# Substitutions in a minibinder against Protein LDOC1-like

Target, Protein LDOC1-like from Laurasiatheria: MDALAVMMQDLLTQNRALRRENKELMDQVRRLLCEKANLLAQVRPPACPVAFPETFKGDSARLPEFLIQAASYMRFFEARFSNDTLKVAFLISRLSGPAEEWVVPYIERESPILSHYEGFVDALKRAFGRNG

Starting binder: SEEAEAEAEALREAIEAVREDLKLIVERFKEEDEEALRRASSRRRRRRRRLILKFTQRVFNAEIRELQEELEELEQ

Backbone model:
């Protein structure tokens, strides 16, 4: 009799604690979402004509310009490029000719560099960069 | 509260704007792929183009879907 009442009170206390923790986590998520929205509103550009980057065909003389152009586009539209996987996919969309052929095995094998922007850029530099 | 509702509305609008921008990028990928396929002279080049488009679309569409789920959560 007393043992059952104590057990039920303990379960109710645990339930309240879990509900409080859940509410605190949801409040934290809400705060982070509001911060994200404020940042997105601040970085949403007016109509600015940043050109869509040119394709890269594997010419090592053009690689520095390609990387600068792509990085500039992604920086201007930072809100659209919220993670490394999006950045790498965008770079891949700009590849053609020999650079397109080079990247296909990485896609087919689901290489980890596909989610690592710096790693992908390093691989691209190794494949098409000038040795110096 | 009214502050929470105003912040939720602002967040919804920002998420919708980003989602629409990502959709425009995906449409750009599709348009470029259609042009590249018209010019493709070999089955191998068409296969490579399709593989790349499938990958880039999958990545961008996953983010678009995630943003849609965030919008749906805000409606609750």
């Amino acid at each position: 009799m007393d043992a059952l009442a104590v057990m039920m009170q303990d379960l109710l206390t645990q339930n309240r604690a879990l509900r409080r923790e859940n509410k605190e986590l949801m409040d934290q998520v809400r705060r982070l979402l509001c911060e994200k929205a404020n940042l997105l509103a601040q970085v949403r550009p007016p109509a600015c004509p940043v050109a869509f980057p040119e394709t890269f065909k594997g010419d090592s003389a053009r690689l520095p310009e390609f990387l600068i152009q792509a990085a500039s586009y992604m920086r201007f539209f930072e809100a659209r490029f919220s993670n490394d996987t999006l950045k790498v996919a965008f770079l891949i969309s700009r590849l053609s000719g020999p650079a397109e052929e080079w990247v296909v095995p990485y896609i087919e094998r689901e290489s980890p560099i596909l989610s690592h922007y710096e790693g992908f850029v390093d691989a691209l530099k190794r494949a098409f960069g000038r040795n110096g | 509260s009214e502050e929470a509702e105003a912040e939720a509305e602002a967040l919804r609008e920002a998420i919708e704007a980003v989602r629409e921008d990502l959709k425009l990028i995906v449409e750009r990928f599709k348009e470029e792929d259609e042009e590249a396929l018209r010019r493709a002279s070999s089955r191998r080049r068409r296969r490579r183009r399709r593989l790349i488009l499938k990958f880039t679309q999958r990545v961008f569409n996953a983010e678009i879907r995630e943003l849609q789920e965030e919008l749906e959560e805000l409606e609750q």

All structures and binding outcomes here are predictions, with no experimental measurements behind them.

## Glu7→Leu, Ile52→Glu and Glu70→Ile

Under these substitutions, predicted affinity drops sharply from that of the starting design, and no reliable complex emerges. Glu7 originally meets target Cys34, Glu70 pairs with target Lys36, and Ile52 lies against target Ile92 and Glu100. A carboxylate beside Glu100 is plausibly repelled, but its effect is not isolated.

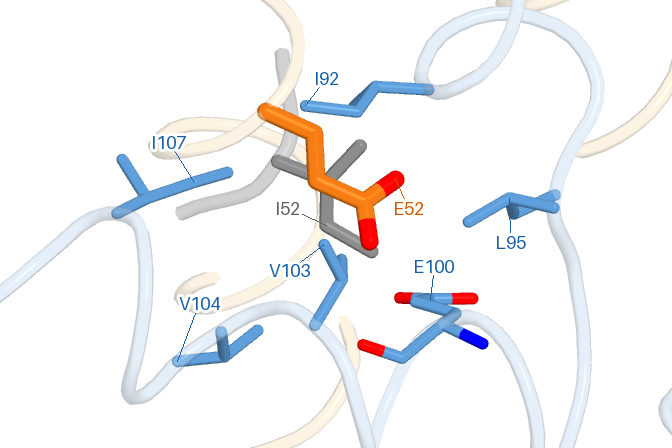
Ile52→Glu, with the old side chain gray, the new one orange, and target residues including Ile92 and Glu100 blue. Only one of the repeated predictions is pictured each time, with dashes for its possible hydrogen bonds; only those that persist from model to model count as bonds in the text.

## Phe29→Tyr, Arg48→Lys and Phe55→Leu

Computationally, this variant binds far less favorably than the current lead, still the starting design. In the lead, Phe29 meets target Phe90 and Ser93, Arg48 pairs with target Glu100 and Glu101, and Phe55 covers a hydrophobic patch. Each substitution looks conservative, yet together they leave the binder's placement uncertain.

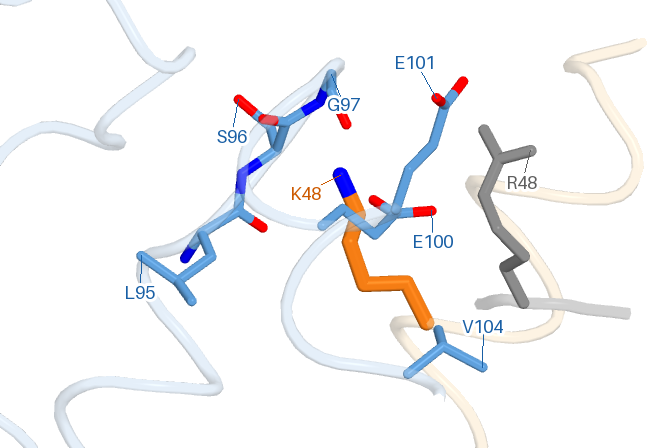
Arg48→Lys, overlaid on the earlier pose, with target Glu100, Glu101 and Val104.

## Leu24→Pro

Within the binder, Leu24→Pro greatly decreases predicted affinity, leaving no dependable pose. Leu24 has no lasting target contact, so the likely cause is structural: proline lacks a backbone amide hydrogen and may disrupt the first helix.

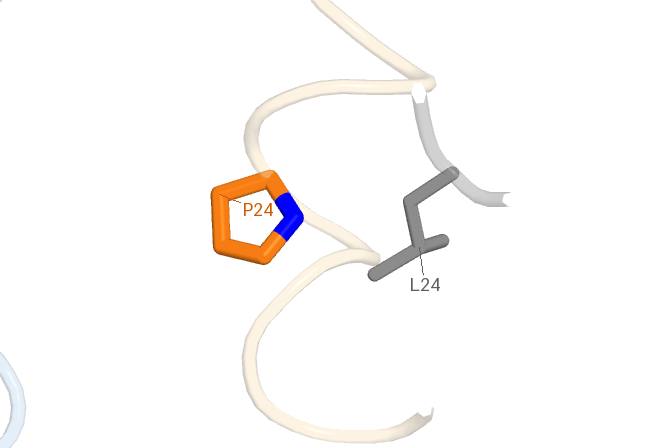
Leu24→Pro, overlaid on the earlier pose, with no target residue close enough to draw.

## Glu7→Arg

The Glu7→Arg variant's predicted engagement with the target fades. Early in the first helix, Glu7 touches target Cys34, whereas arginine finds no steady partner. The binder shifts, breaking its Asp21 salt bridge to target Arg80 and bringing its Arg28 near target Arg94. Both electrostatic changes may contribute.

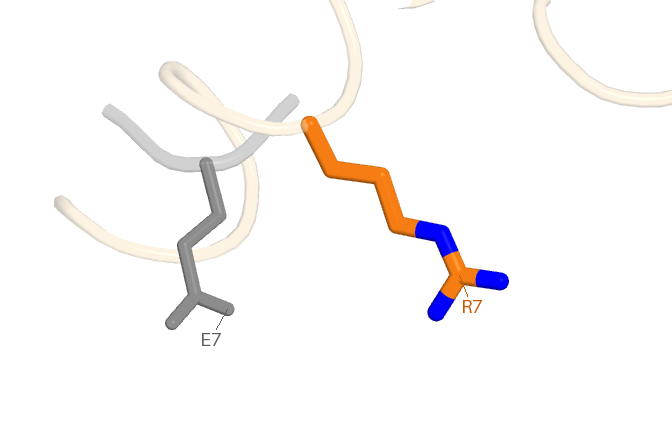
Glu7→Arg, with the old binder overlaid on the new pose and no target residue nearby.

## Asp21→Ala, Arg28→Ala and Arg49→His

Against the target, this variant is predicted to perform better than the current lead. Ala21 gives up a salt bridge but nestles against target Arg80 and Phe81, Ala28 keeps contact with target Phe52, and His49 replaces a salt bridge to target Glu100 with a hydrogen bond.

The binder shifts, losing contacts near its amino terminus while its Ala17 reaches target Ala79 and Arg80. Smaller side chains may let the first helix settle closer, although no substitution can be credited alone. All three carry forward in the new lead.

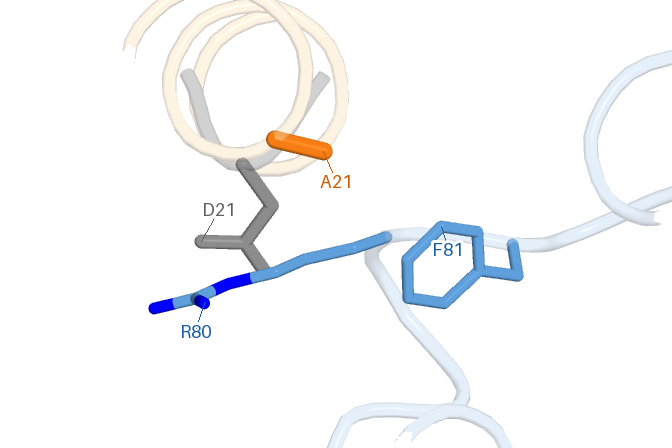
Asp21→Ala beside target Arg80 and Phe81, with the old binder overlaid on the new pose.

## Phe29→Ser

In terms of predicted binding, Phe29→Ser leaves the binder on par with the current lead. The ring rests against target Ser93, while serine only grazes target Arg94. The ring therefore seems dispensable, but the substitution is not kept.

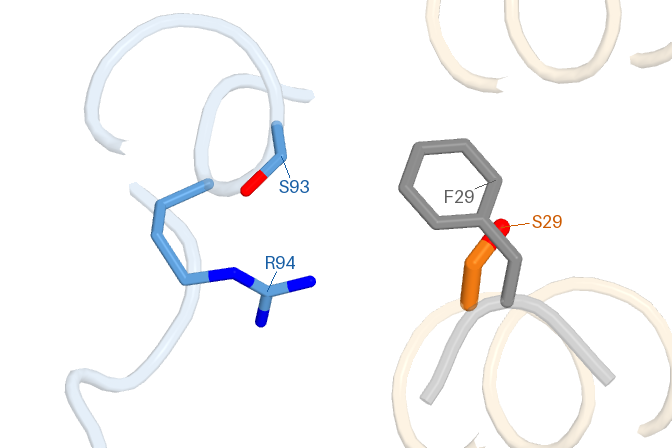
Phe29→Ser with target Ser93 and Arg94.

## Ile25→Gln, Glu32→Tyr and Arg48→Ser

Under these substitutions, computed affinity falls steeply and the binder cannot be placed reliably. Glutamine puts a polar group where Ile25 meets target Phe52 and Phe90. The other changes remove charges that pair Glu32 with target Arg94 and Arg48 with target Glu100 and Glu101. Any of these could matter.

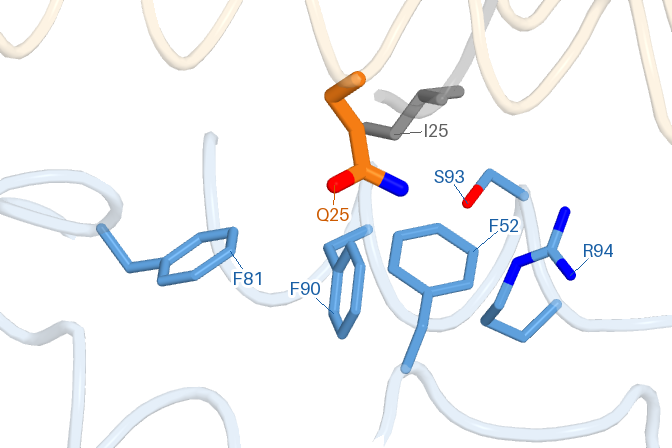
Ile25→Gln, overlaid on the earlier pose, with target Phe52, Phe81 and Phe90.

## Ile25→Leu, Phe29→Tyr and Val59→Ile

Computationally, this variant binds much less favorably than the current lead. Leu25 and Ile59 keep their predecessors' partners, and Tyr29 adds a hydrogen bond to the backbone of target Ser93. However, the pose shifts, separating binder Ala17 from target Ala79 and binder Ala21 from target Arg80. Altered side-chain shapes may disturb the fit at a distance.

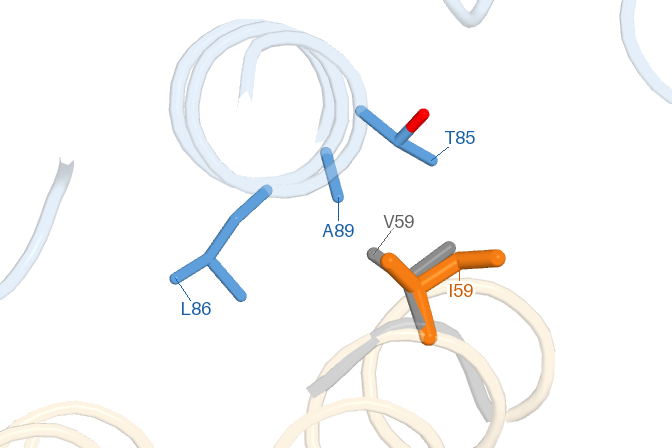
Val59→Ile beside target Thr85, Leu86 and Ala89, with the old binder overlaid on the new pose.

## Val18→Asp, Leu24→Ile and Glu32→Lys

These changes in the first helix greatly decrease predicted affinity, and no convincing complex forms. Aspartate adds charge where Val18 brushes target Leu86, isoleucine reshapes a side chain touching target Phe52, and lysine reverses the charge facing target Arg94. Repulsion there is a reasonable but unproven explanation.

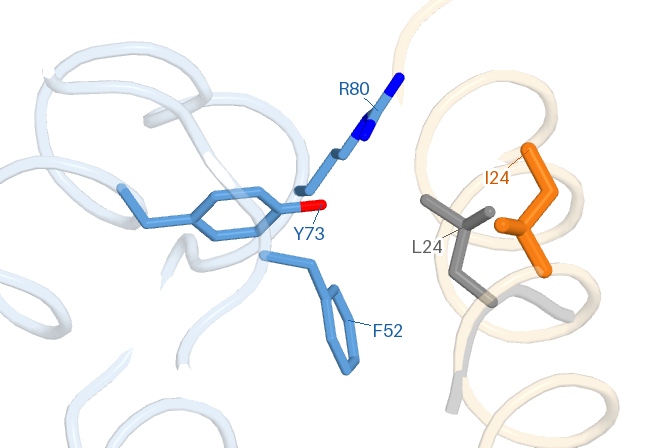
Leu24→Ile, overlaid on the earlier pose, with target Phe52, Tyr73 and Arg80.

## Thr56→Met

For binding, Thr56→Met is expected to make the binder far inferior to the current lead. In the second helix, threonine lightly contacts target Ala89 and Ser93. Methionine lies against Ser93, while binder Ala21 loses target Phe81. The longer side chain may be too bulky for this space.

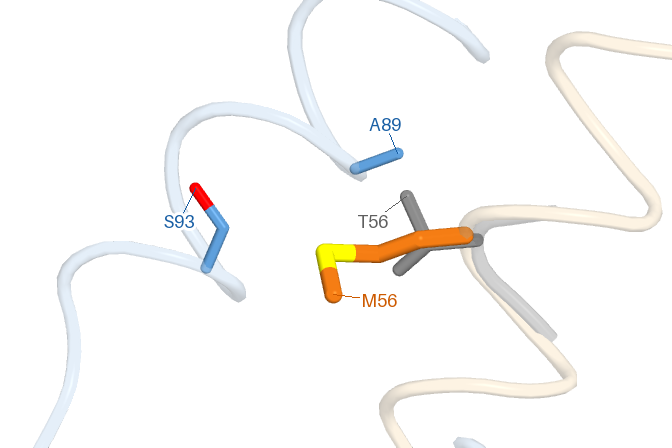
Thr56→Met beside target Ala89 and Ser93, with the old binder overlaid on the new pose.

## Phe29→His, Arg48→Lys and Leu51→Val

Under these substitutions, predicted affinity goes down. His29 loses target Ser93, Val51 retains target Ile107, and Lys48 stays against target Glu100 and Glu101 without arginine's salt bridges. Since serine is tolerated at binder position 29, the missing bridges are a likelier cause, despite a new one between binder Arg47 and target Glu108.

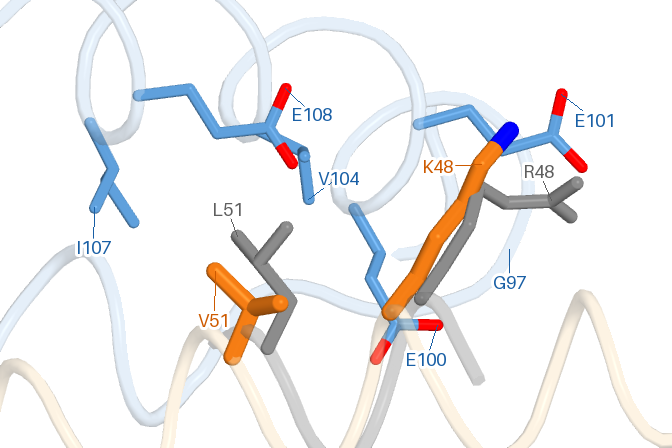
Arg48→Lys and Leu51→Val with target Glu100, Glu101, Val104 and Ile107.

## Ala17→Val

Computationally, the binder carrying Ala17→Val binds less favorably than the current lead. Alanine fits against target Ala79 and Arg80, whereas valine meets target Phe77. Binder Ala21, Ala28 and Phe55 also lose contacts, suggesting that the branched side chain unsettles the wider interface.

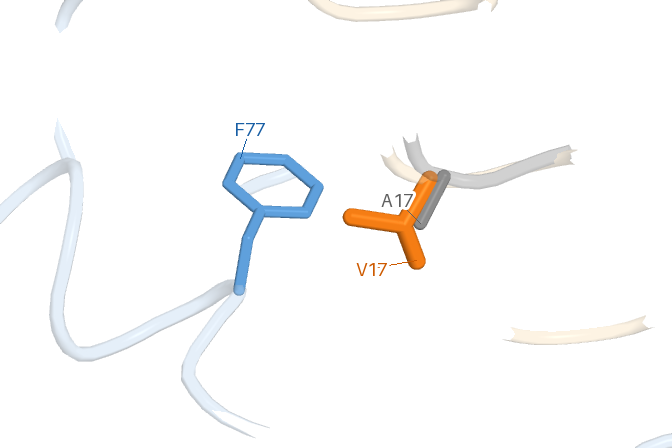
Ala17→Val beside target Phe77, with the old binder overlaid on the new pose.

## Leu51→Lys

Within the second helix, Leu51→Lys leaves predicted affinity essentially unaltered and is not kept. A hydrophobic contact with target Ile107 gives way to a salt bridge with target Glu108, while binder Arg48 loses its bridge to target Glu100. The gains and losses may cancel.

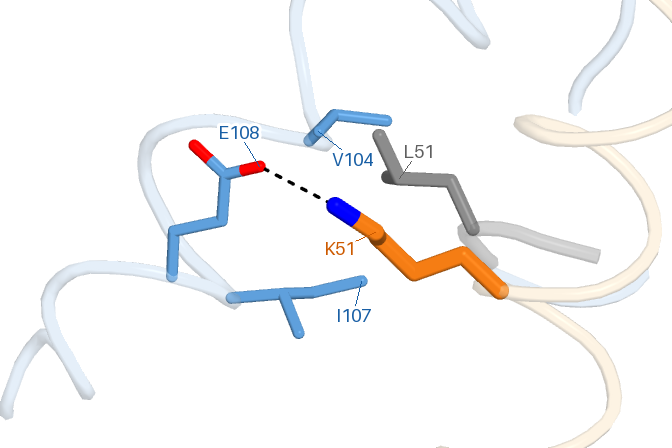
Leu51→Lys with target Val104, Ile107 and Glu108.

## Glu20→Ile, Leu51→Thr and Glu63→Thr

This variant's modelled engagement remains steady, and the current lead stays. Binder position 20 trades target Arg80 for Ala47, Thr51 keeps target Ile107, and Thr63 adds target Phe81 while preserving the hydrogen bond to target Asn83. As the pose shifts, binder Glu7 and Ala10 replace Ala17 and Ala21 against target Arg80, perhaps compensating for those losses.

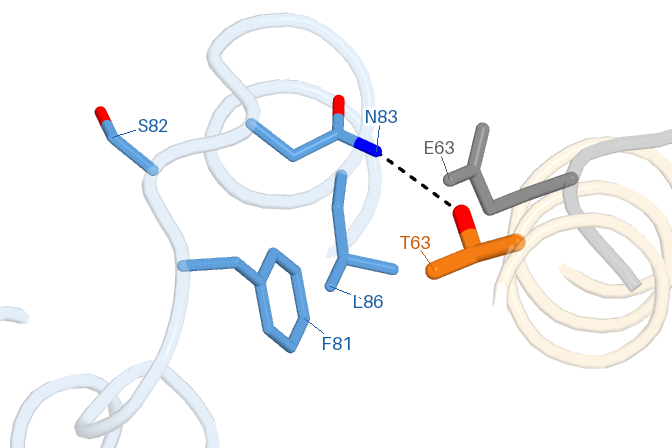
Glu63→Thr with target Phe81, Asn83 and Leu86.

## Phe55→His

Against the target, Phe55→His is predicted to perform on par with the current lead, and it is not kept. Phenylalanine spans target Ala89, Ile92, Ile107 and Leu114, while histidine retains only Ile107. The contacts do not explain this tolerance.

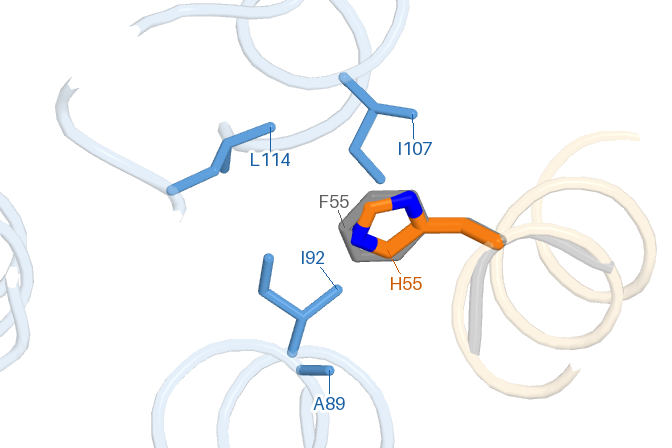
Phe55→His with target Ala89, Ile92, Ile107 and Leu114.

## Glu20→Met

In terms of predicted binding, Glu20→Met makes the binder far inferior to the current lead. Glutamate lies against target Arg80, but methionine has no stable partner, and binder Ala17 and Ala21 lose Arg80 too. Unlike the Ile20 variant, this one gains no replacement contact with that arginine, which may explain the difference.

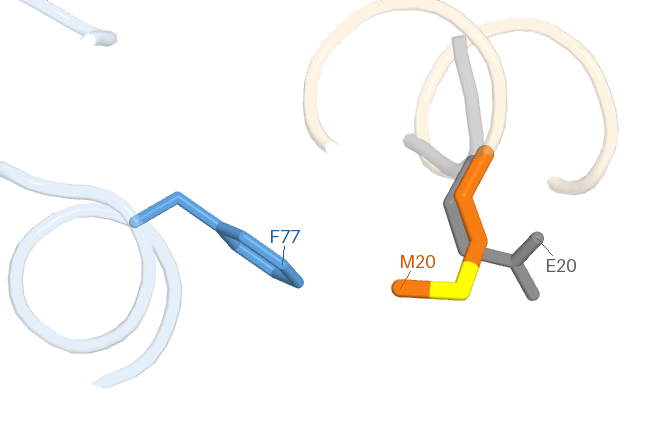
Glu20→Met near target Phe77, with the old binder overlaid on the new pose.

## Glu20→Asp, Phe55→Tyr and Phe60→Asp

Under these substitutions, computed affinity plunges and no trustworthy pose remains. Asp20 shortens the side chain beside target Arg80, and Tyr55 brings a hydroxyl to a hydrophobic patch. Asp60 replaces a ring lying against target Phe81, Leu86 and Ala89. Burying its charge would probably be costly, though that change is not tested alone.

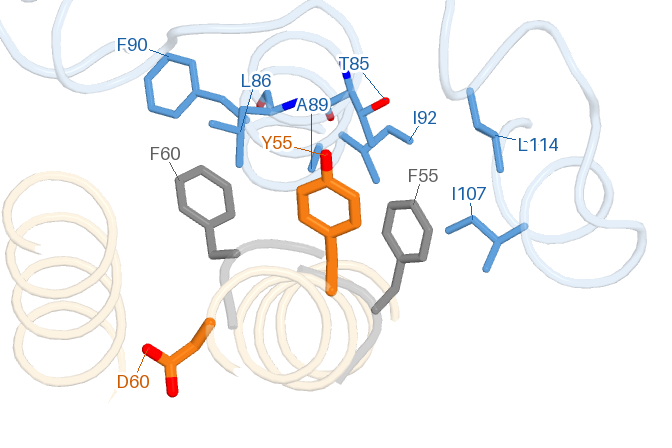
Phe55→Tyr and Phe60→Asp, overlaid on the earlier pose, with target Leu86, Ala89, Ile92 and Ile107.

## Glu32→Asp, Phe55→Met and Val59→Ile

Computationally, this variant binds far less favorably than the current lead. The shorter Asp32 loses the salt bridge to target Arg94, Met55 loses target Leu114, and Ile59 loses target Leu86. These losses may add up, although histidine's tolerance at binder position 55 points toward the other two sites.

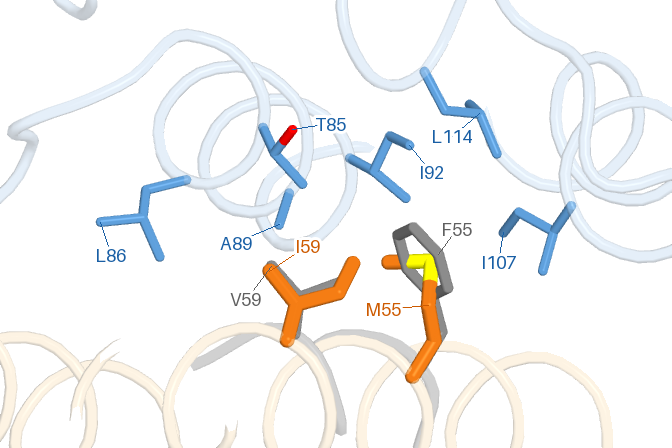
Phe55→Met and Val59→Ile with target Thr85, Leu86, Ala89, Ile92 and Leu114.

## Leu51→Phe

Within the binder, Leu51→Phe increases predicted affinity and is carried forward. Leucine touches only target Ile107, whereas phenylalanine reaches target Val104 as well, and binder Arg48 gains close contact with target Glu100. The broad ring probably covers this hydrophobic surface better, consistent with the lack of improvement in variants carrying valine, threonine or lysine here.

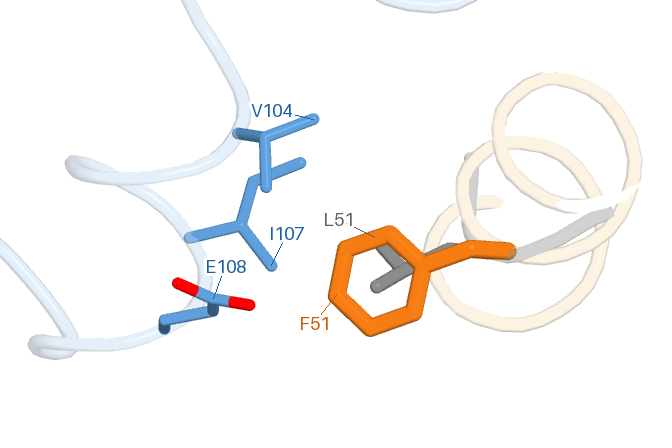
Leu51→Phe with target Val104, Ile107 and Glu108.

## What the target wants from a binder

The best predicted design combines Asp21→Ala, Arg28→Ala, Arg49→His and Leu51→Phe: SEEAEAEAEALREAIEAVREALKLIVEAFKEEDEEALRRASSRRRRRRHRFILKFTQRVFNAEIRELQEELEELEQ

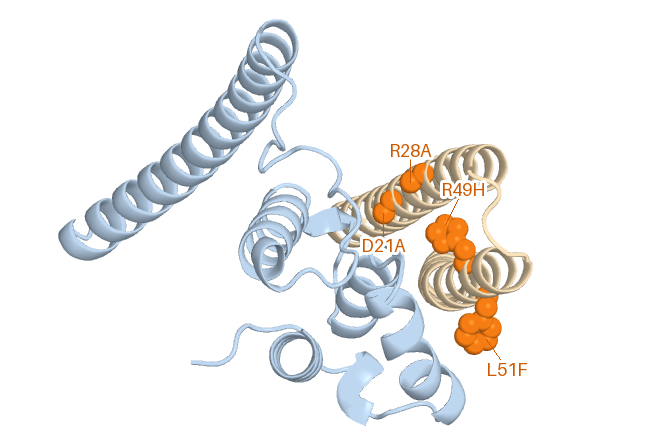
The final complex, with the target pale blue, the binder pale orange, and side chains that differ from the start as orange spheres.

Along the binder's first helix, the predictions favor small side chains: Ala17 and Ala21 against the target's Ala79 to Phe81 stretch, and Ala28 against target Phe52. Hydrophobic Ile25 meets target Phe90, and acidic Glu32 reaches target Arg94. Apart from Ala17, the evidence for these comes from combined substitutions.

Along the second helix, the clearest predicted preference is an aromatic ring at position 51, over target Val104 and Ile107. Binder Ile52, Phe55, Val59 and Phe60 continue the hydrophobic face, though position 55 tolerates histidine. Binder Arg48 and His49 supply polar contacts to target Glu100, as binder Glu63 does to target Asn83.

The predictions disfavor proline within the first helix, added bulk at binder positions 17 and 56, and losing contact with target Arg80 without a replacement. Less directly, they also argue against acidic residues on the hydrophobic face and against giving up the salt bridges of binder Glu32 and Arg48, even through substitutions that preserve charge.